Designing a helical binder for a Rhodobacterales polyketide cyclase

This site asks one small protein to satisfy two kinds of chemistry at once. A helix of the target exposes a row of leucines, which favor being covered by nonpolar side chains. Close by stand arginines and a lysine, whose positive charges need either water or a polar partner. The problem is to bury the first group without stranding the second.

The target is a Rhodobacterales protein of the polyketide cyclase / dehydrase and lipid transport family. Every structure and binding outcome described here is a computed prediction, with no measurement behind it.

Target sequence: MQFSAKQDIEAPIDHVFSAVTDFDGFTRQALRRGADVSRLDSLAGPCAGMAWEVSFDFRGKRRKMGIELLDVQAPSELRAKSRTSGLDGLLSVELVALSKHRTRVGIELVLAPTTLSARLLVQSLKLARGSLSKRLLKRLDSFAQATEESFRRVST

Starting binder sequence: MSEEELEKKKLERELEKAANAAIEKNAEDDELVDDIDEAYEFLMELFKEFDKMSPEQKEQLIKIAKEFVKALEKLQ

This is the structural model for those sequences.
């Protein structure tokens, strides 16, 4: 199953790429939401092979997810995989400079369930597609606004 | 009672029967038993919201439930 979203951000591509690869920032957000995050490698900078283990509560159980960067092509591409005990994911992020201060972010998520419950979960997303699409776009819009704000602060 | 409600209740019964049979056949596989239980519980939660669904959503849930019965029968 595949999901995609696009958003235009009023910031240069290098600035947007820095925001997309701010993994420490994403880790802090996850910690505030009750997840545990452990870094599994010692690599410096955004690069392939960076990996995390995330633990979180979902449907009455503590779940684990492994996340690994597969490809990082600054300033335009990021690919990552995720693995859980029943659901694997492949995330692709593409940035396109539309102008000096305008960047398009394209996101694609491919979900590959391997258990009966994960298949049901993925199929149930179709039942709530309108609501889930709105929530995804809202989170992407919030990310875009924060990224634009951070750019405005450094460019004044 | 509508035809949709009758089909829903038939499917709920079929799901319970198929899930129990699959669990019995695979009782020593704790991970598979947990997976079957989790799937069954989640699908029952969706059926609790059945009356609030649009006709298209009801049709989709019925299709999803039928596919799960088939998947459970393959585990027997």
């Amino acid at each position: 199953m595949q999901f995609s979203a696009k958003q235009d951000i009023e910031a240069p591509i290098d600035h947007v790429f820095s925001a997309v690869t701010d993994f420490d920032g994403f880790t802090r957000q996850a910690l505030r939401r009750g997840a545990d995050v452990s870094r599994l490698d010692s690599l410096a900078g955004p690069c392939a092979g960076m990996a995390w283990e995330v633990s979180f509560d979902f449907r009455g159980k503590r779940r684990k997810m492994g996340i690994e960067l597969l490809d990082v092509q600054a300033p335009s591409e990021l690919r990552a995989k995720s693995r859980t005990s029943g659901l694997d994911g492949l995330l692709s992020v593409e940035l396109v400079a539309l102008s000096k201060h305008r960047t398009r972010v394209g996101i694609e998520l491919v979900l590959a369930p391997t258990t009966l419950s994960a298949r049901l979960l993925v199929q149930s997303l179709k039942l709530a597609r309108g609501s889930l699409s709105k929530r995804l776009l809202k989170r992407l819009d919030s990310f875009a606004q924060a990224t634009e704000e951070s750019f405005r602060r450094v460019s004044t | 009672m509508s035809e949709e409600e009758l089909e829903k209740k038939k499917l709920e019964r079929e799901l319970e029967k198929a899930a129990n049979a699959a669990i019995e056949k695979n009782a020593e596989d704790d991970e598979l038993v947990d997976d079957i239980d989790e799937a069954y519980e989640f699908l029952m939660e969706l059926f609790k919201e059945f009356d609030k669904m649009s006709p298209e959503q009801k049709e989709q849930l019925i299709k999803i439930a039928k596919e799960f019965v088939k998947a459970l029968e393959k585990l027997q």

The target's helix presents L116, L120, L121 and L127, along with S117, R119, Q123 and S124. Target T115 and R59 lie in loops, and K61 and R63 on a strand. The starting binder meets this surface with its second helix (D35, E38, A39, F42, L43, E45) and its third (Q57, Q60, L61, I64, F68). Each round edits the best design so far, called the template, and is compared with it. Edits always refer to binder residues.

Round 1. D35->V/M53->A/L61->Q ranks far worse, and the variant has no reliable placement on the target. In the template, binder D35 lies against target T115 and L116 and hydrogen bonds to S117 and to the backbone of L116 and S117. Valine's side chain cannot make these bonds. Glutamine also puts a polar group where binder L61 covers target L127, while M53, in a binder loop, has no lasting contact. Either of the two interface edits could account for the loss.

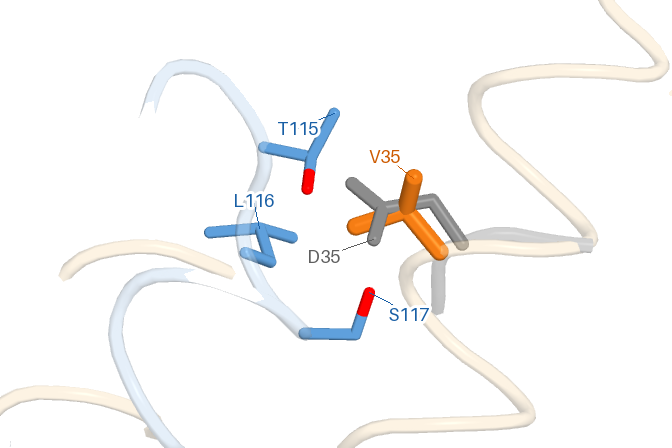
D35->V laid onto the template's pose, with the old side chain gray, the new one orange and target T115, L116 and S117 blue. Dashes in these pictures mark polar contacts in a single prediction; some don't hold up in repeat predictions, and the text doesn't count them.

Round 2. F42->R/L46->A/A71->L is predicted to impair binding severely, again leaving the pose uncertain. Binder F42 sits among target R59, L120, L121 and S124, so an arginine there would bring positive charge next to two leucines and another arginine. That is a plausible cause, though the other edits are untested alone. Binder L46 and A71 only graze target S124 and L116, respectively.

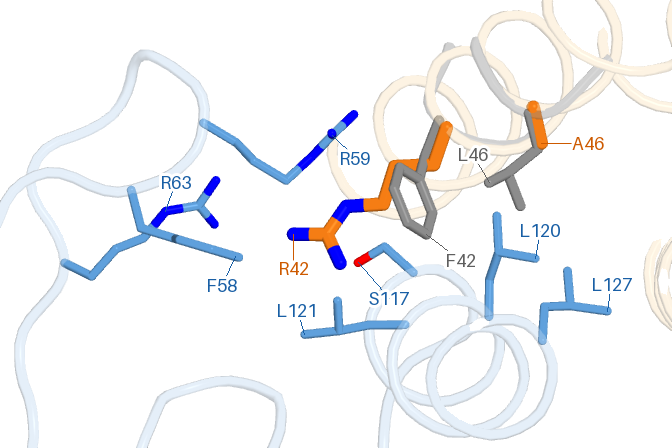
F42->R/L46->A laid onto the template's pose, near target R59, L120, L121 and L127.

Round 3. With F42->Y/I64->L, computed binding is essentially unchanged. Tyrosine keeps the contacts of phenylalanine and adds a hydrogen bond to target S124. Leucine at binder position 64 keeps target Q123 and trades L127 for L120 and S124, while binder F68 loses L120. The gains and losses may cancel, and an exposed hydrogen bond often earns little because it replaces one to water. The template stays.

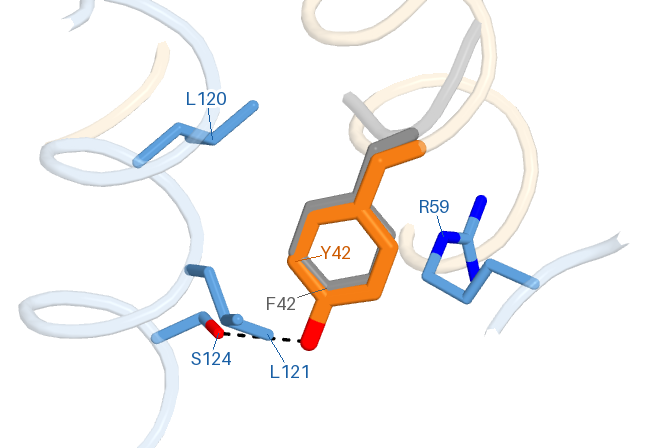
F42->Y with target R59, L120, L121 and S124.

Round 4. For D35->E/F42->W/F68->V, the modelled interaction gets much weaker, and no dependable pose emerges. Glutamate retains the charge of binder D35, but its extra carbon may carry the carboxylate past the backbone of target L116 and S117. Tryptophan needs more room at position 42, and valine has less reach than binder F68 toward target L116 and L120. Each edit keeps the chemical class while altering the shape, and their effects cannot be separated.

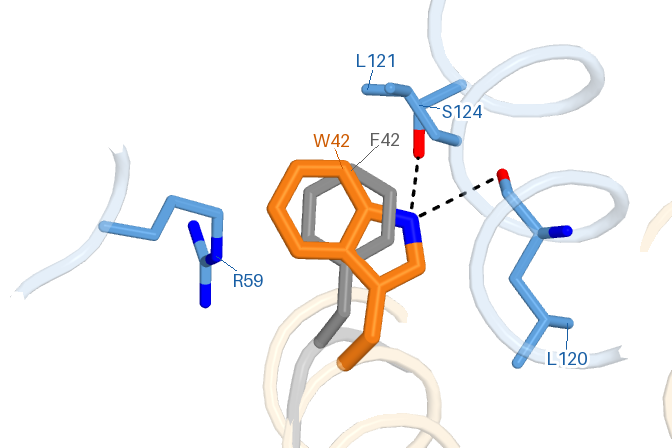
F42->W with target R59, L120, L121 and S124.

Round 5. A39->N/F42->M is expected to hurt badly, and the binder's position becomes uncertain. Binder A39 fits its methyl group against target L116 and S117, where a larger, polar asparagine could hold the helices apart. Methionine keeps position 42 nonpolar but replaces a rigid ring with a flexible chain. Crowding at 39 is a reasonable suspect, without being proven.

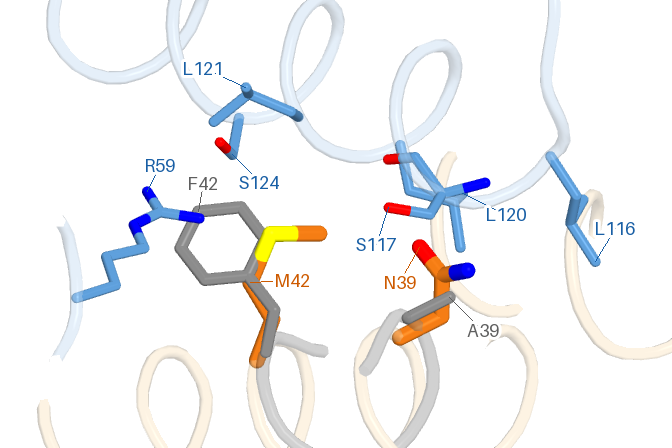
A39->N/F42->M with target R59, L116, S117, L120, L121 and S124.

Round 6. Computed binding goes down with I36->L/I64->Q. Binder position 36 just brushes target L116 with either side chain. At binder position 64, glutamine still meets target Q123 but gives up L127. Losing nonpolar cover over that leucine is the likelier explanation, especially as no new contact compensates for it.

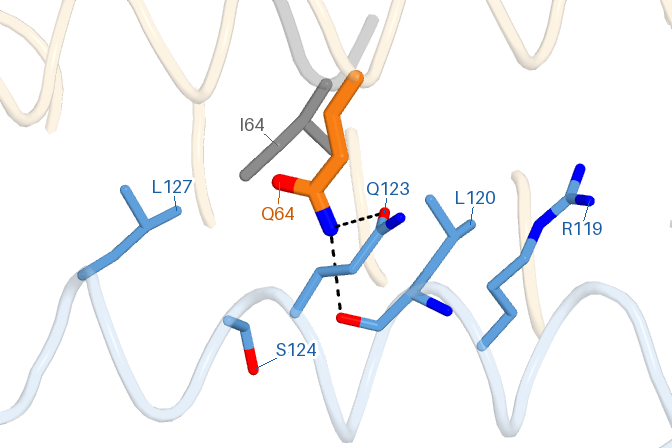
I64->Q with target L120, Q123, S124 and L127.

Round 7. E41->L/F42->S/A71->V ranks worse. Serine at binder position 42 hydrogen bonds to target R59 but leaves L120, L121 and S124 without the ring that covered them. Binder E45 also loses its salt bridge to R59, and F68 its contact with L120. The new L41 has no lasting partner, and V71 only skims target L116 and R119. One hydrogen bond appears to be poor payment for so much buried surface.

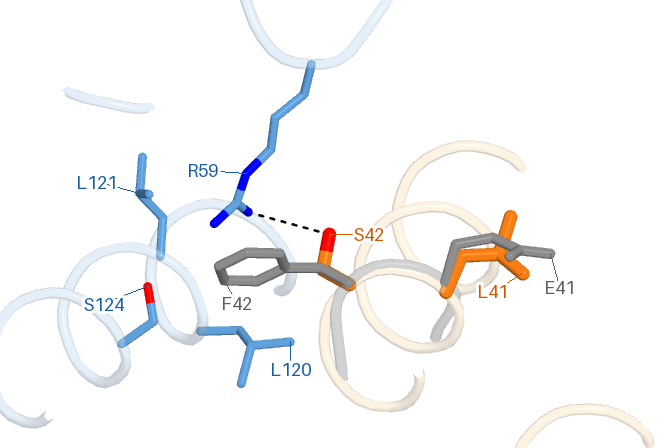
E41->L/F42->S with target R59, L120, L121 and S124.

Round 8. The modelled interaction gets stronger with E41->D/F42->L/A71->E. Where alanine hardly reaches the target, binder E71 rests against L116 and forms a salt bridge with R119. Glutamate suits this spot on the third helix because its carbon stem can meet the leucine while its tip meets the arginine. Binder L42 retains target R59, L120 and L121, and binder L46 takes over S124, although F68 loses L120. D41, like E41, makes only marginal contact with R59. The new salt bridge is an attractive explanation, but the gain belongs to the set, and all three edits enter the template.

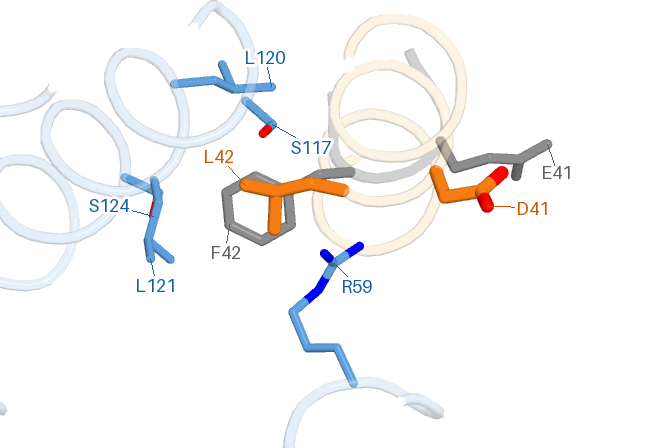
E41->D/F42->L with target R59, S117, L120, L121 and S124.

Round 9. L43->M/L72->F is predicted to improve binding. Methionine keeps binder position 43 on target L120, and phenylalanine at 72 reaches target L116, with which leucine has no stable contact. Nearby, binder A39 gains contact with L116, and F68 with R119 and L120. The two edits seem to close a nonpolar cluster around target L116 and L120. Both are carried forward.

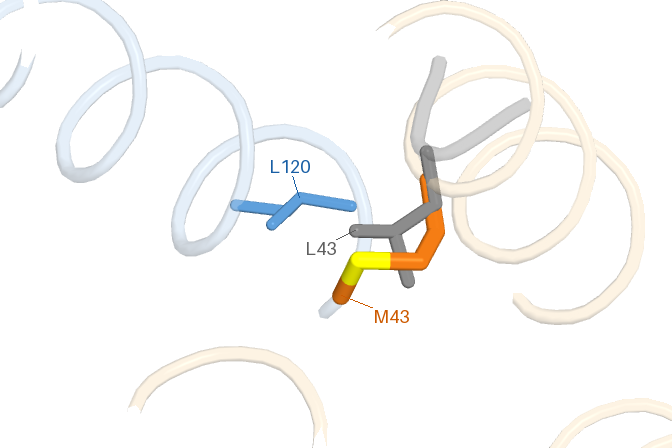
L43->M with target L120.

Round 10. D37->F/P55->E/F72->L weakens the modelled interaction. Binder positions 37 and 55 stay clear of the target before and after. Leucine at 72 scarcely reaches target L116, and binder F68 and E71 no longer lie against R119. This partial reversal of round 9 supports a role for the phenylalanine ring, although the two remote edits could affect the binder's fold.

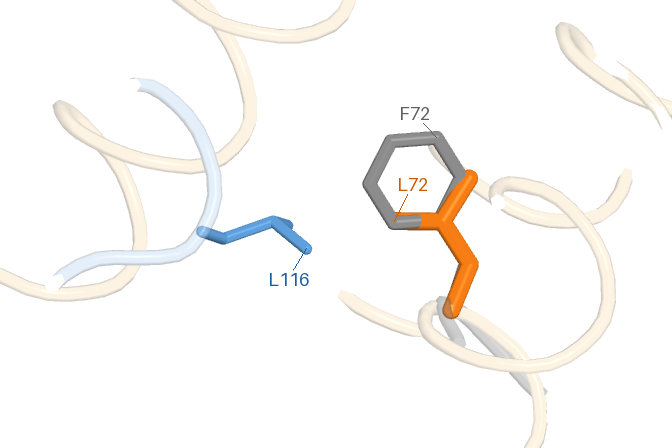
F72->L with target L116.

Round 11. R13->K/E38->D/Q60->R ranks about level with the template. In this template, binder E38 forms salt bridges with target R59, K61 and R63 and touches S117. Aspartate gives up K61, keeps the rest and adds a backbone hydrogen bond with R59. Binder position 60 meets target L127 as either glutamine or arginine, and position 13, in the first helix, is away from the interface. None of the edits is kept.

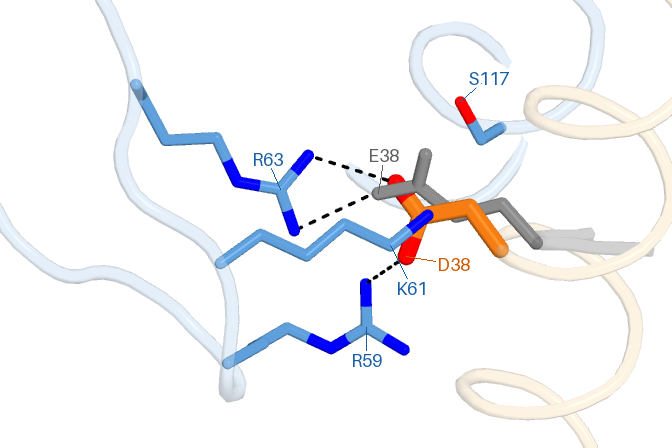
E38->D with target R59, K61, R63 and S117.

Round 12. E38->D/F50->M leaves computed binding about where it is. Binder D38 again pairs with target R59 and R63, and position 50 has no persistent contact with either side chain. Binder E71 loses its close fit against target R119 but keeps the salt bridge, so that fit may matter little by itself.

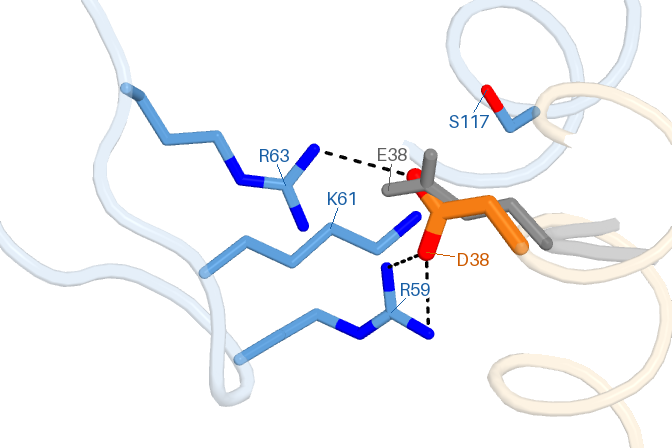
E38->D beside target S117 and the basic residues R59, K61 and R63.

Round 13. Computed binding falls sharply with L61->E/E71->Q, and no trustworthy pose remains. Glutamate puts a charge where binder L61 covers target L127, while glutamine removes the charge that binder E71 offers target R119. The starting design has a defined pose without that salt bridge, which points suspicion at position 61. Round 1 also makes this position polar and also loses the pose.

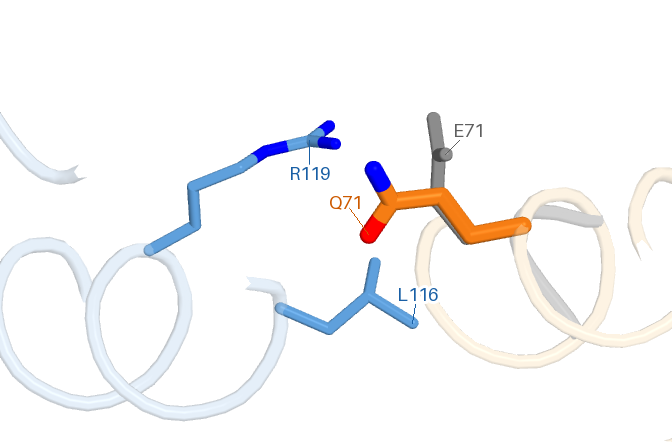
E71->Q laid onto the template's pose, with target L116 and R119.

Round 14. L42->W/M53->Y/I64->Y ranks much worse. Yet binder W42 keeps the partners of leucine and adds target F58 and S124, while Y64 adds target L127 and a hydrogen bond to Q123. Position 53 remains off the interface. The contacts do not explain this result. The large rings may strain the fit or the binder's own core, and touching more of the target evidently need not help.

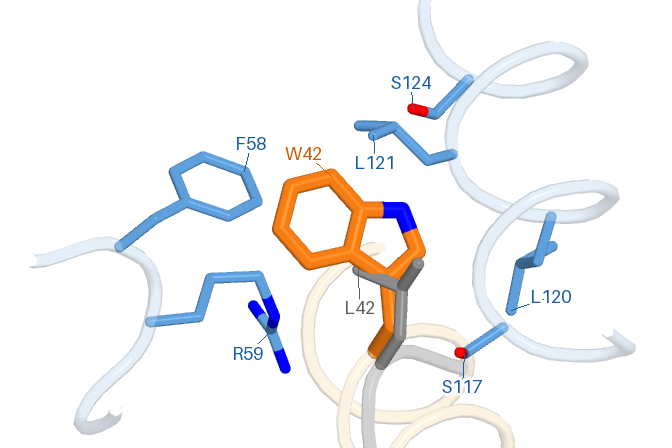
L42->W with target F58, R59, L120, L121 and S124.

Round 15. L15->I/E38->D makes no appreciable difference to predicted binding. Binder position 15 lies away from the target, and D38 repeats its salt bridges to target R59 and R63. Aspartate now shows the same neutral result with three different sets of companion edits, suggesting that this basic patch accepts either length of acid. The template retains E38.

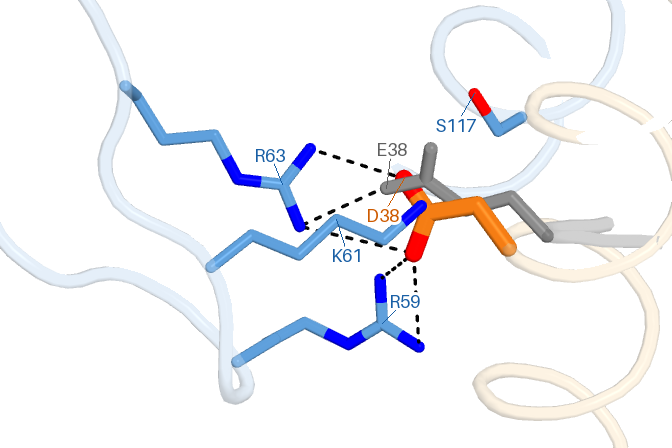
E38->D facing target R59, K61, R63 and S117.

Round 16. Q57->F/F72->W is expected to hurt binding greatly. Binder F57 settles against target L127 and A128, where the template's glutamine only grazes L127, and binder D35 gains a hydrogen bond to target T115. However, W72 almost loses target L116, binder A39 loses it too, and F68 and E71 no longer lie against R119. Tryptophan may fit this cluster poorly, or F57 may tilt the helix away from it. With round 10, this suggests that position 72 needs a particular shape.

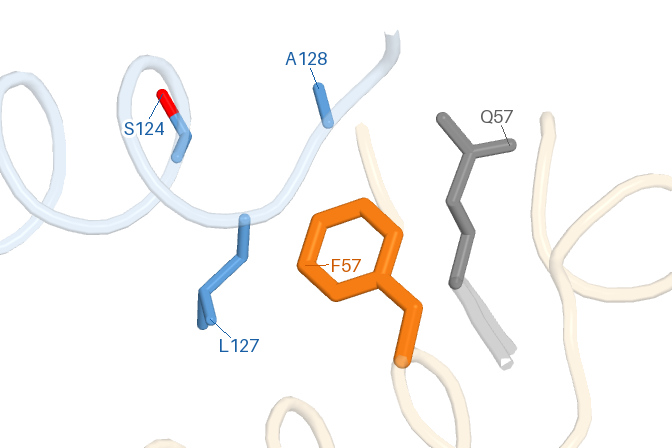
Q57->F with target S124, L127 and A128.

Round 17. The modelled interaction gets far weaker with E38->Q/M43->W/L46->T. Glutamine is nearly the size of glutamate but is neutral, and binder position 38 loses all its salt bridges, keeping only faint contact with target K61, R63 and S117. Binder W43 still meets target L120, but T46 lets go of S124, and E71 fits less closely against R119. The contrast with aspartate suggests that charge matters at 38, though the other edits may share the blame.

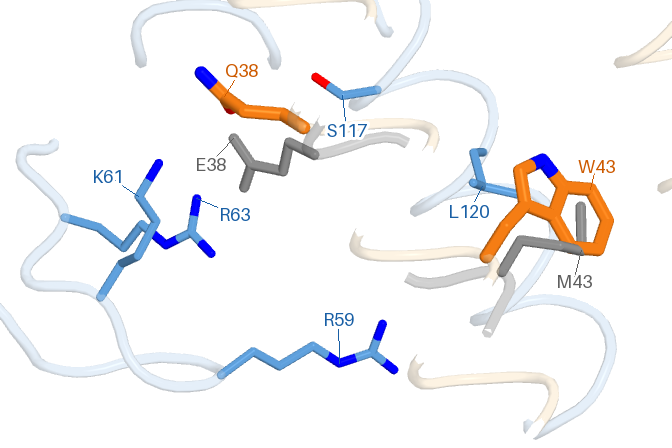
E38->Q/M43->W with target R59, K61, R63, S117 and L120.

Round 18. E38->T/I64->V/F68->I is predicted to impair binding heavily. Binder T38 touches target S117 but forms no salt bridge, and V64 keeps target Q123. Isoleucine at 68 only brushes target L116, whereas phenylalanine spans L116, R119 and L120. Charge pairing and nonpolar cover shrink together, and both probably contribute.

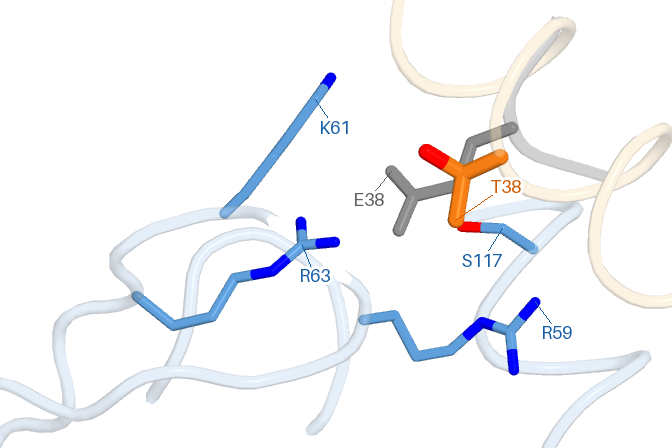
E38->T with target R59, K61, R63 and S117.

Round 19. D35->N/E38->S/L42->V ranks far worse, with no well-defined pose. Asparagine resembles binder D35 in shape but lacks the charge that suits the backbone NH groups at the start of the target's helix. Serine cannot replace the salt bridges of binder E38, and valine has less reach than L42 toward target L120 and L121. Three contact points change at once, so none can be singled out.

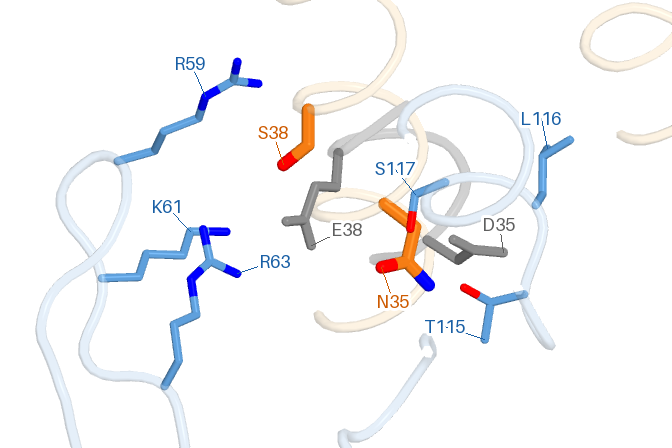
D35->N/E38->S with target R59, K61, R63, T115, L116 and S117.

The best design overall is the template from round 9, carrying E41->D/F42->L/L43->M/A71->E/L72->F. It ranks far better than the start, and its interface is predicted with confidence.

Final binder sequence: MSEEELEKKKLERELEKAANAAIEKNAEDDELVDDIDEAYDLMMELFKEFDKMSPEQKEQLIKIAKEFVKEFEKLQ

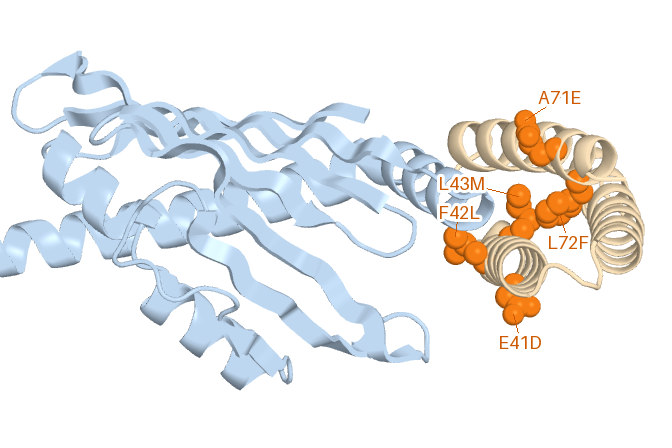
The whole final complex, with the target pale blue, the binder pale orange and the side chains that differ from the start as orange spheres.

The predictions favor a fitted nonpolar center with acids around its rim, although every round combines edits and single-position preferences remain inferences. On the binder's second helix, they favor aspartate at 35 to cap the target's helix at L116 and S117, either acid at 38 for the basic patch around target R63, and E45 opposite target R59. Between these sit a small residue at 39, leucine or a single aromatic ring at 42 over target L120 and L121, and methionine at 43 against L120, with L46 reaching target S124.

On the third helix, the predictions favor nonpolar side chains at 61 and 64 near target L127 and Q123, phenylalanines at 68 and 72 around target L116, and glutamate at 71 beside target R119. They argue against replacing D35, neutralizing position 38, making 42, 61 or 64 strongly polar, shrinking F68, or putting tryptophan at 42, 43 or 72.